The target is a TPM domain-containing protein from Gammaproteobacteria, possibly one domain of a longer chain. Its site combines a strand, neighbouring helices and short loops.

Target sequence: GEQQPGALEAKSGAQLAVLLVPTTGDDSIEEYAVRTFEKWKLGQKKVDDGVLLLVAKNDRTLRIEVGYGLEEAITDVQAGRIISEQITPQFRQGYFYGGIQAGVDSLVQLIDAEKNPD

Starting binder, a 119-residue nanobody numbered sequentially along its chain: QVQLQESGGGLVQAGGSLRLSCAASGSTIENYNVGWYRQAPGKLRELVAAIYVIAPDEYADSVKGRFTISRDNAKNTVYLQMNSLKAEDTAVYYCNAKDAITGSTENYWGQGTQVTVSS

In silico complex, binder last:
Amino acid sequence: GEQQPGALEAKSGAQLAVLLVPTTGDDSIEEYAVRTFEKWKLGQKKVDDGVLLLVAKNDRTLRIEVGYGLEEAITDVQAGRIISEQITPQFRQGYFYGGIQAGVDSLVQLIDAEKNPD
Amino acid sequence: QVQLQESGGGLVQAGGSLRLSCAASGSTIENYNVGWYRQAPGKLRELVAAIYVIAPDEYADSVKGRFTISRDNAKNTVYLQMNSLKAEDTAVYYCNAKDAITGSTENYWGQGTQVTVSS
């Protein structure tokens, strides 16, 4: 199985991490994402500006977990659109890391827009 | 809160075809991984085919090239087209849906539809 999950610092100064696991086991992907978010202390303490892209490859599940400080910049609707428009098409063709990169690029773009509105 | 209803089973001669339908209600299943499973008497339930949100479609080796899974989001329905049917395809076929995105761990199952292939 996959044993080397990774985390990324955000390119824009916000904390963006990507974690690939084989499975979340008995936990929902949401529960796993929240615990990872807290364990890794994503985002700055007072701002809570972290984002986690979590993929459970063997479960075929994916979650974008957004810290409270970025909820206005990355809404549930926008996260859903990133998944359906950027990630899913690549994944369904078998381009796993391409889908991850497209998702990361889209998230970084939203984070950058929040920091630099014009 | 998702309810699944299978249909399209029946008796068919070997070499024939059937199309199974899994109609969902209560919520749209666009963001769900949907699988067709089958269980013959005295055997374990096994995956036949799955259509995933974030992965390519999957097929059991025993049905590759003969079965095709597809999704119609407008009708909130997943189909299993079964061609070149064999006696060993005889089973109750079940539809399963599991949310791929929002984190629910609930597996939703239909009641099943019988497929019987006569030789």

The target's strand runs from Arg60 to Arg63, and its helices contribute Ile83, Thr88, Phe91 and Arg92, among others. All structures and effects described here come from computation, not experiment. Each step modifies the running best, initially the starting binder.

## Step 1: Y52E/E58N

For Y52E/E58N, the model expects binding to fall. In the binder's CDR2, Tyr52 rests against target Arg60 and hydrogen-bonds through its backbone to target Arg92, while Glu58 forms a salt bridge with Arg60. The variant has no reliable pose. Losing either the ring or the original charge pair could be responsible.

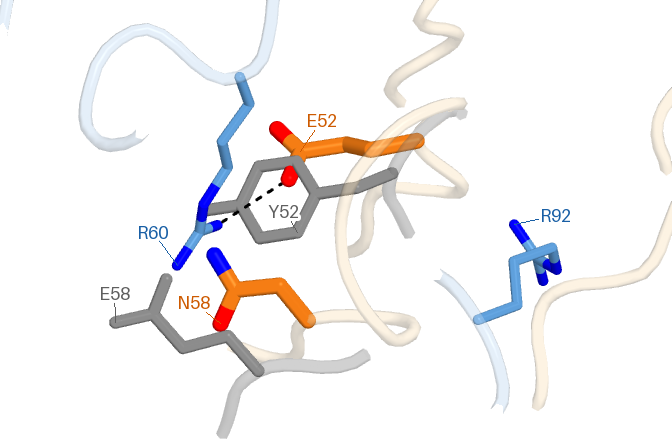
Y52E/E58N near target Arg60 and Arg92, with old side chains gray, new ones orange and target residues blue. In every panel, a dashed line is a polar contact in that particular model; the text counts only contacts that most of the models share.

## Step 2: Y52R

Y52R, when placed in the running best, shifts predicted binding unfavorably. The model cannot place this variant with confidence. An aromatic ring can lie against target Arg60, whereas another arginine probably brings repulsion to an already positive patch.

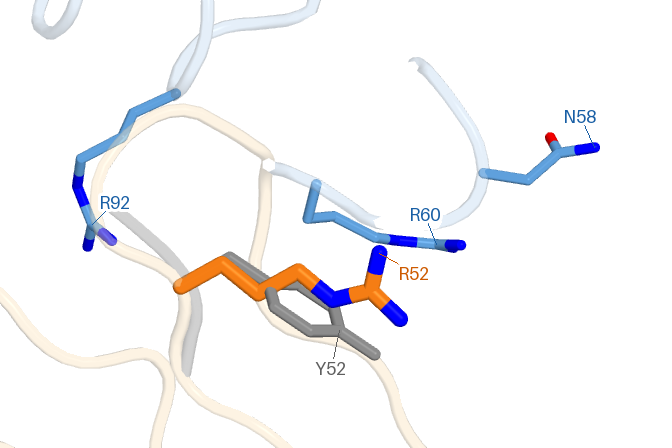
Y52R laid onto the earlier pose, with target Asn58, Arg60 and Arg92.

## Step 3: D57S

The D57S variant's modelled binding underperforms the running best. Asp57 of CDR2 forms a salt bridge with target Arg92, which neutral serine cannot reproduce. The pose becomes uncertain, suggesting that this charge pair helps anchor the loop.

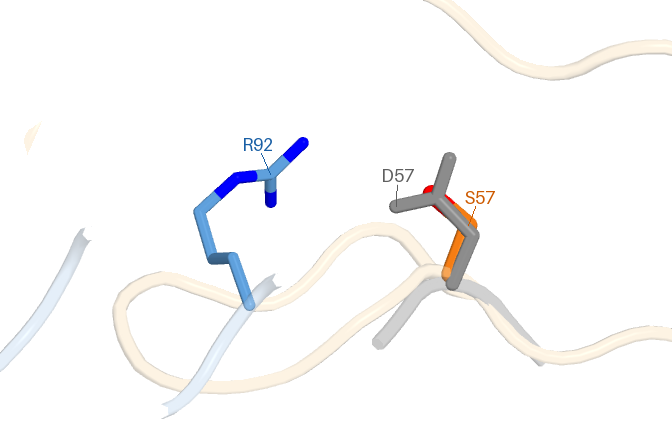
D57S laid onto the earlier pose, with target Arg92.

## Step 4: A55L/I101V

With A55L/I101V engineered in, the target is predicted to find the binder a looser partner. Ala55 of CDR2 only grazes target Arg60, Phe91 and Arg92, and Ile101 of CDR3 leans on target Ile83. No dependable pose emerges. Leucine may crowd the interface, but this pair does not separate that effect from shortening residue 101.

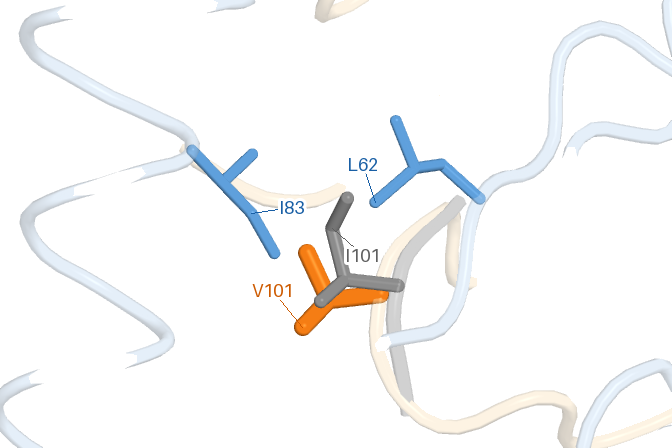
I101V laid onto the earlier pose, with target Leu62 and Ile83.

## Step 5: A100L

For A100L, the direction of predicted binding is downward. Ala100 of CDR3 makes a backbone-to-backbone hydrogen bond with Leu62 on the target's strand. Such pairing needs close approach, which a larger side chain may obstruct, and the leucine variant finds no settled position.

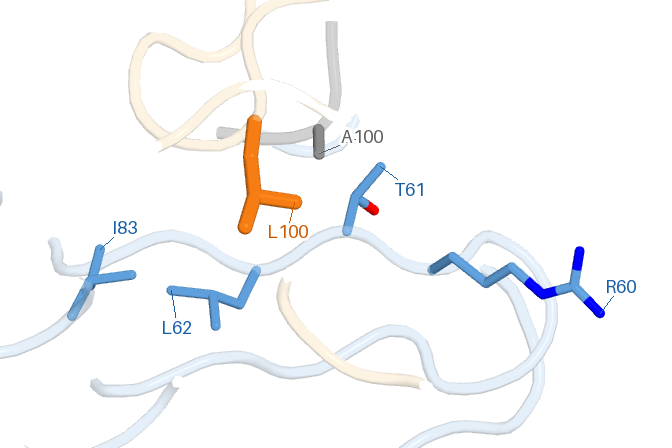
A100L with target Arg60, Thr61, Leu62 and Ile83.

## Step 6: A100T

For A100T, the model expects weaker binding. Threonine is smaller than leucine and polar, yet the pose is again unresolved. Both results suggest that the pairing with target Leu62 leaves little room beyond alanine's methyl group.

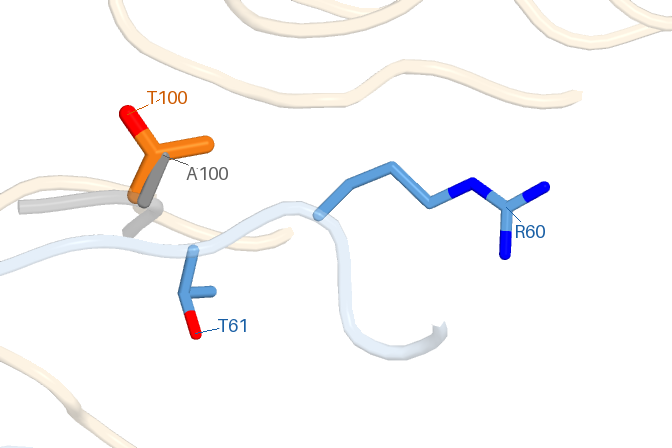
A100T with target Arg60 and Thr61.

## Step 7: I54T/A55S

I54T/A55S, placed in the running best, shifts predicted binding strongly in the favorable direction. Thr54 of CDR2 lies against target Arg60, Thr61, Leu62 and Phe91, as isoleucine did, and Ser55 remains at the fringe of contact. Binder Arg71 also comes near target Arg92, a potentially repulsive encounter.

These contacts do not explain the gain. Small hydroxyl-bearing side chains may suit this partly polar surface, but neither substitution can be credited alone. Both are carried forward.

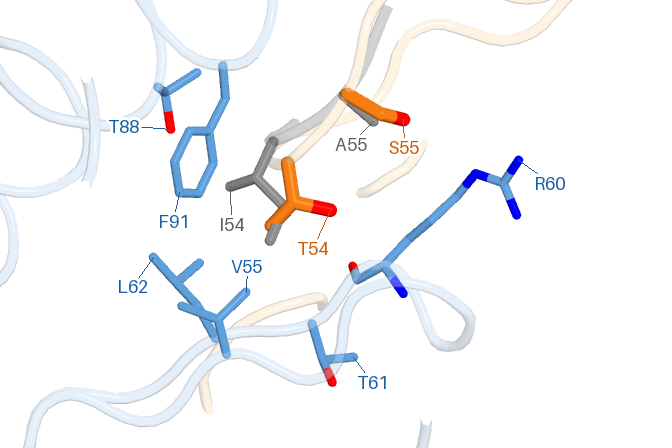
I54T/A55S with target Val55, Arg60, Thr61, Leu62, Thr88 and Phe91.

## Step 8: S55R

The S55R variant falls far short of the running best in modelled binding. Ser55 lightly brushes target Arg60, Phe91 and Arg92, whereas the arginine variant cannot be reliably placed. Positive charge probably suits this neighbourhood poorly, and bulk would also be consistent with the earlier Leu55 variant.

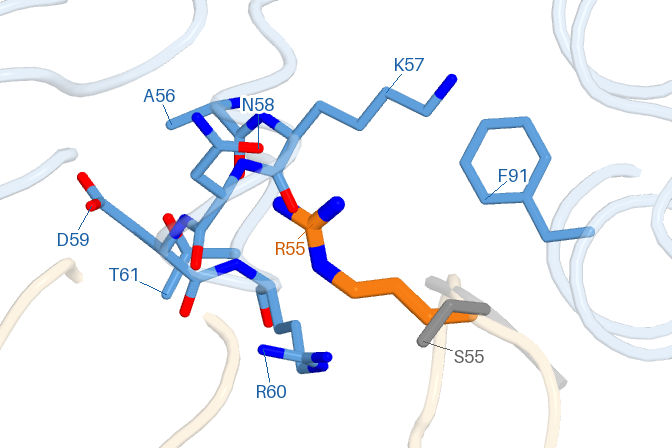
S55R laid onto the earlier pose, with target residues including Asp59, Arg60, Thr61 and Phe91.

## Step 9: T54I/G103A

If T54I/G103A is introduced, the target is expected to find a much looser partner. Thr54, seated against the target's strand and Phe91, reverts to isoleucine. Gly103 of CDR3, which skims target Ser28, Ile29 and Glu30, gains a methyl group. The resulting pose is uncertain, and the cost could lie in the lost hydroxyl, reduced backbone freedom or both.

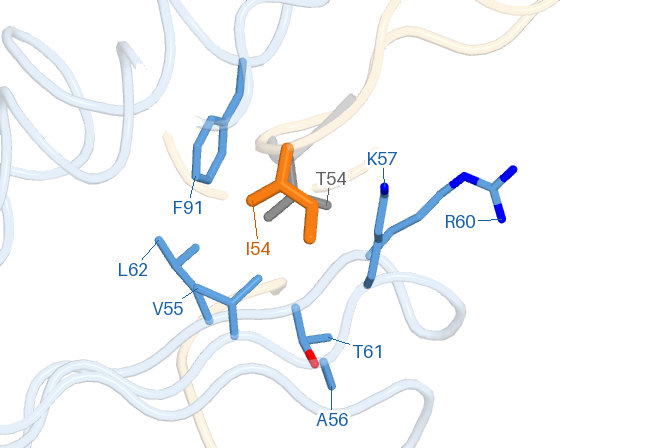
T54I with surrounding target residues, including Arg60, Thr61, Leu62 and Phe91.

## Step 10: N31L/N33D

With N31L/N33D, predicted binding moves sharply downward. In CDR1, Asn31 has only marginal contact with target Ile83, while Asn33 hydrogen-bonds to the backbone of target Arg60. No trustworthy pose remains. Aspartate lacks asparagine's donor group and might lose that bond, though leucine's share of the effect is unknown.

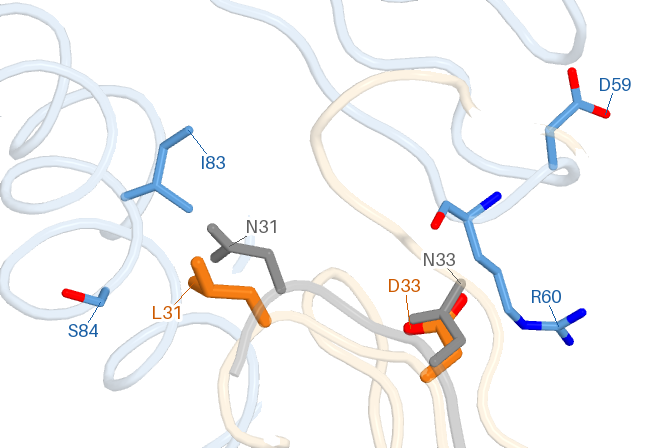
N31L/N33D with target Asp59, Arg60, Ile83 and Ser84.

## Step 11: Y52D/T54D

For Y52D/T54D, the model expects binding to fall steeply. The substitutions remove Tyr52's ring from target Arg60 and put a charge where Thr54 meets target Leu62 and Phe91. The binding geometry is left undetermined. Despite the nearby arginines, carboxylates may be poor replacements where the contact depends on packing.

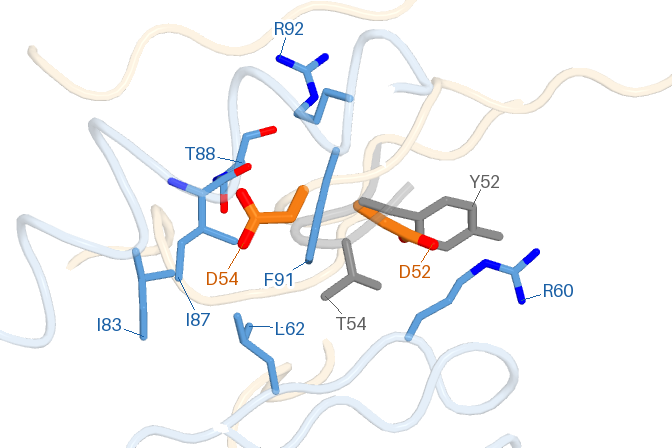
Y52D/T54D laid onto the earlier pose, with target residues including Arg60, Leu62, Phe91 and Arg92.

## Step 12: V53E

V53E, set into the running best, shifts computed binding very unfavorably. Val53 of CDR2 sits against target Thr88 and hydrogen-bonds to it through its own backbone. The glutamate variant has no secure pose, plausibly because a charge is costly to shield from water against this helix.

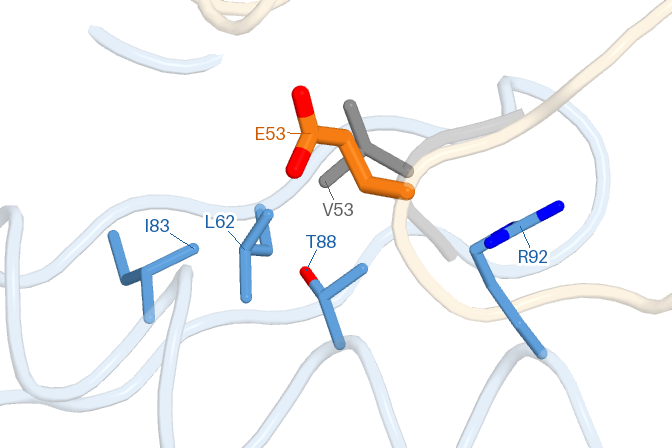
V53E laid onto the earlier pose, with target Leu62, Ile83, Thr88 and Arg92.

## Step 13: D57S

The D57S variant, now made alongside Thr54 and Ser55, greatly underperforms the running best in predicted binding. Once more the charge that pairs with target Arg92 is removed and the pose is in doubt. The salt bridge appears to matter in both backgrounds.

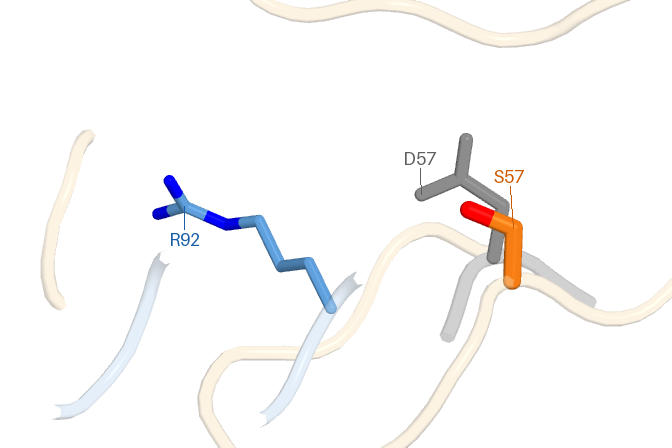
D57S with target Arg92.

## Step 14: Y52S/A100I

If Y52S/A100I is built in, the modelled partnership with the target becomes far looser. Serine cannot cover target Arg60 as Tyr52 does, and isoleucine adds bulk where Ala100 pairs with target Leu62. The model finds no convincing placement. Either substitution could contribute, in line with earlier results at both positions.

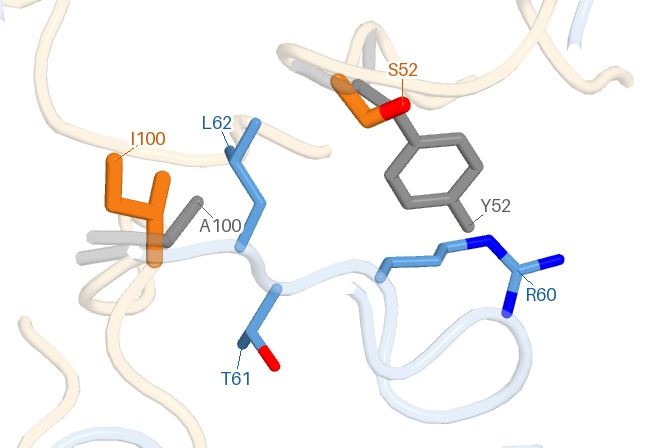
Y52S/A100I laid onto the earlier pose, with target Arg60, Thr61 and Leu62.

## Step 15: I51W

For I51W, predicted binding heads strongly upward. Both side chains at this CDR2 position contact target Arg92, but tryptophan offers a broad aromatic face that may favor a cation–π interaction.

The interface also adjusts elsewhere. Binder Asn31 gains a hydrogen bond to the backbone of target Gly80 and settles against target Ile83. Binder Thr102 pairs backbones with target Glu30, and binder Arg71 no longer sits near target Arg92. The benefit may therefore be spread across the site. Trp51 is carried forward.

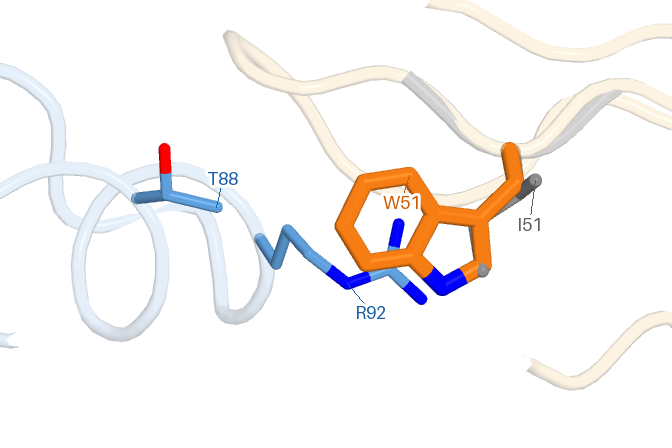
I51W with target Thr88 and Arg92.

## Step 16: V53Y

For V53Y, the model expects binding to hold about level. Tyrosine keeps the backbone hydrogen bond to target Thr88 and packs against both Thr88 and Ile83, while binder Thr102 gains a backbone hydrogen bond to target Arg63. However, binder Asn31 loses its contacts with target Gly80 and Ile83, and binder Glu30 stops packing against target Ser84. Gains and losses seem to cancel, and Val53 stays.

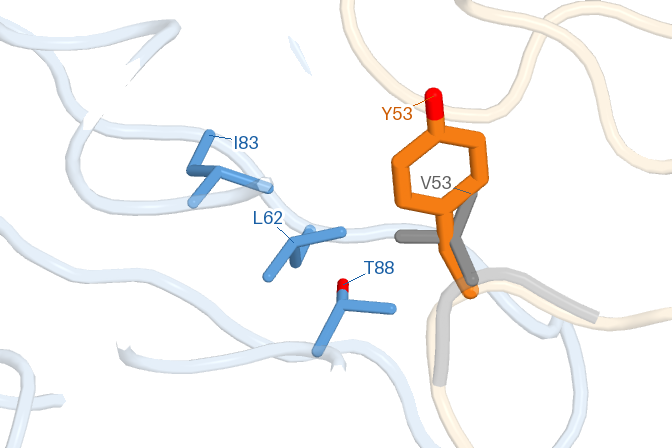
V53Y with target Leu62, Ile83 and Thr88.

## Step 17: I101V/S104N

I101V/S104N, when placed in the running best, shifts predicted binding favorably. Val101 keeps the backbone hydrogen bond to target Arg63 but rests on target Ile83, whereas Ile101 had come to lie against target Leu62. Neither serine nor asparagine at CDR3 position 104 has lasting target contact, and binder Thr102 loses its pairing with target Glu30.

The shorter side chain may fit better, although the contacts do not settle which substitution helps. Valine's presence here hints that Leu55 was the difficulty in step 4, albeit in a different background. Both substitutions are kept.

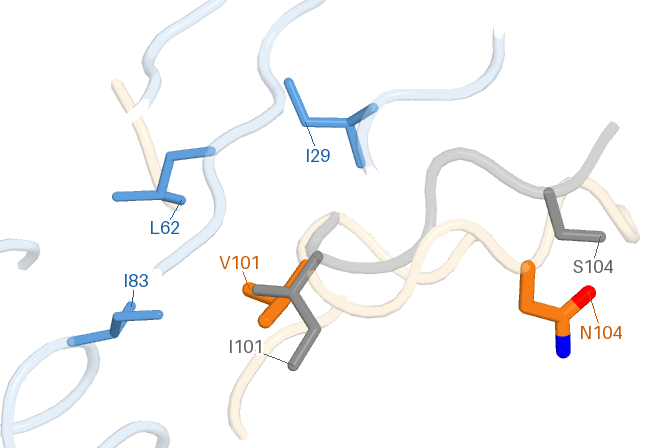
I101V/S104N with target Ile29, Leu62 and Ile83.

## What the target asks of a binder

The best design overall carries I51W/I54T/A55S/I101V/S104N. It has a confidently modelled interface and is predicted to bind far better than the starting nanobody.

Final sequence: QVQLQESGGGLVQAGGSLRLSCAASGSTIENYNVGWYRQAPGKLRELVAAWYVTSPDEYADSVKGRFTISRDNAKNTVYLQMNSLKAEDTAVYYCNAKDAVTGNTENYWGQGTQVTVSS

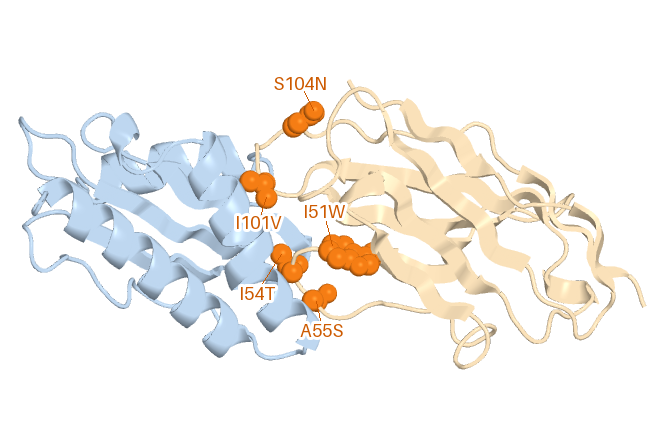
The final complex, with the target pale blue, the binder pale orange and side chains that differ from the start as orange spheres.

The predictions favor a CDR2 that meets each of two target arginines with an aromatic ring and a carboxylate: Tyr52 and Glu58 for Arg60, and Trp51 and Asp57 for Arg92, against which Pro56 also packs. Small polar residues are favored as a pair at binder positions 54 and 55, with Ser55 hydrogen-bonding to target Arg60 in the final model. Position 53 accepts valine or tyrosine beside target Thr88.

Along the target's strand, the models favor hydrogen bonds involving the backbone, from binder Asn33 to Arg60, a compact Ala100 to Leu62, and Val101 to Arg63. Binder Val101 and Asn31 cover target Ile83, while the polar side chains of binder Asn31 and Glu30 reach target Gly80 and Ser84, respectively.

The predictions disfavor enlarging binder Ala100, removing Asp57's charge, and placing arginine at 52 or 55 or glutamate at 53. Every variant lacking Tyr52 also fares worse, so the models favor keeping its ring over adding more charge to this positive site.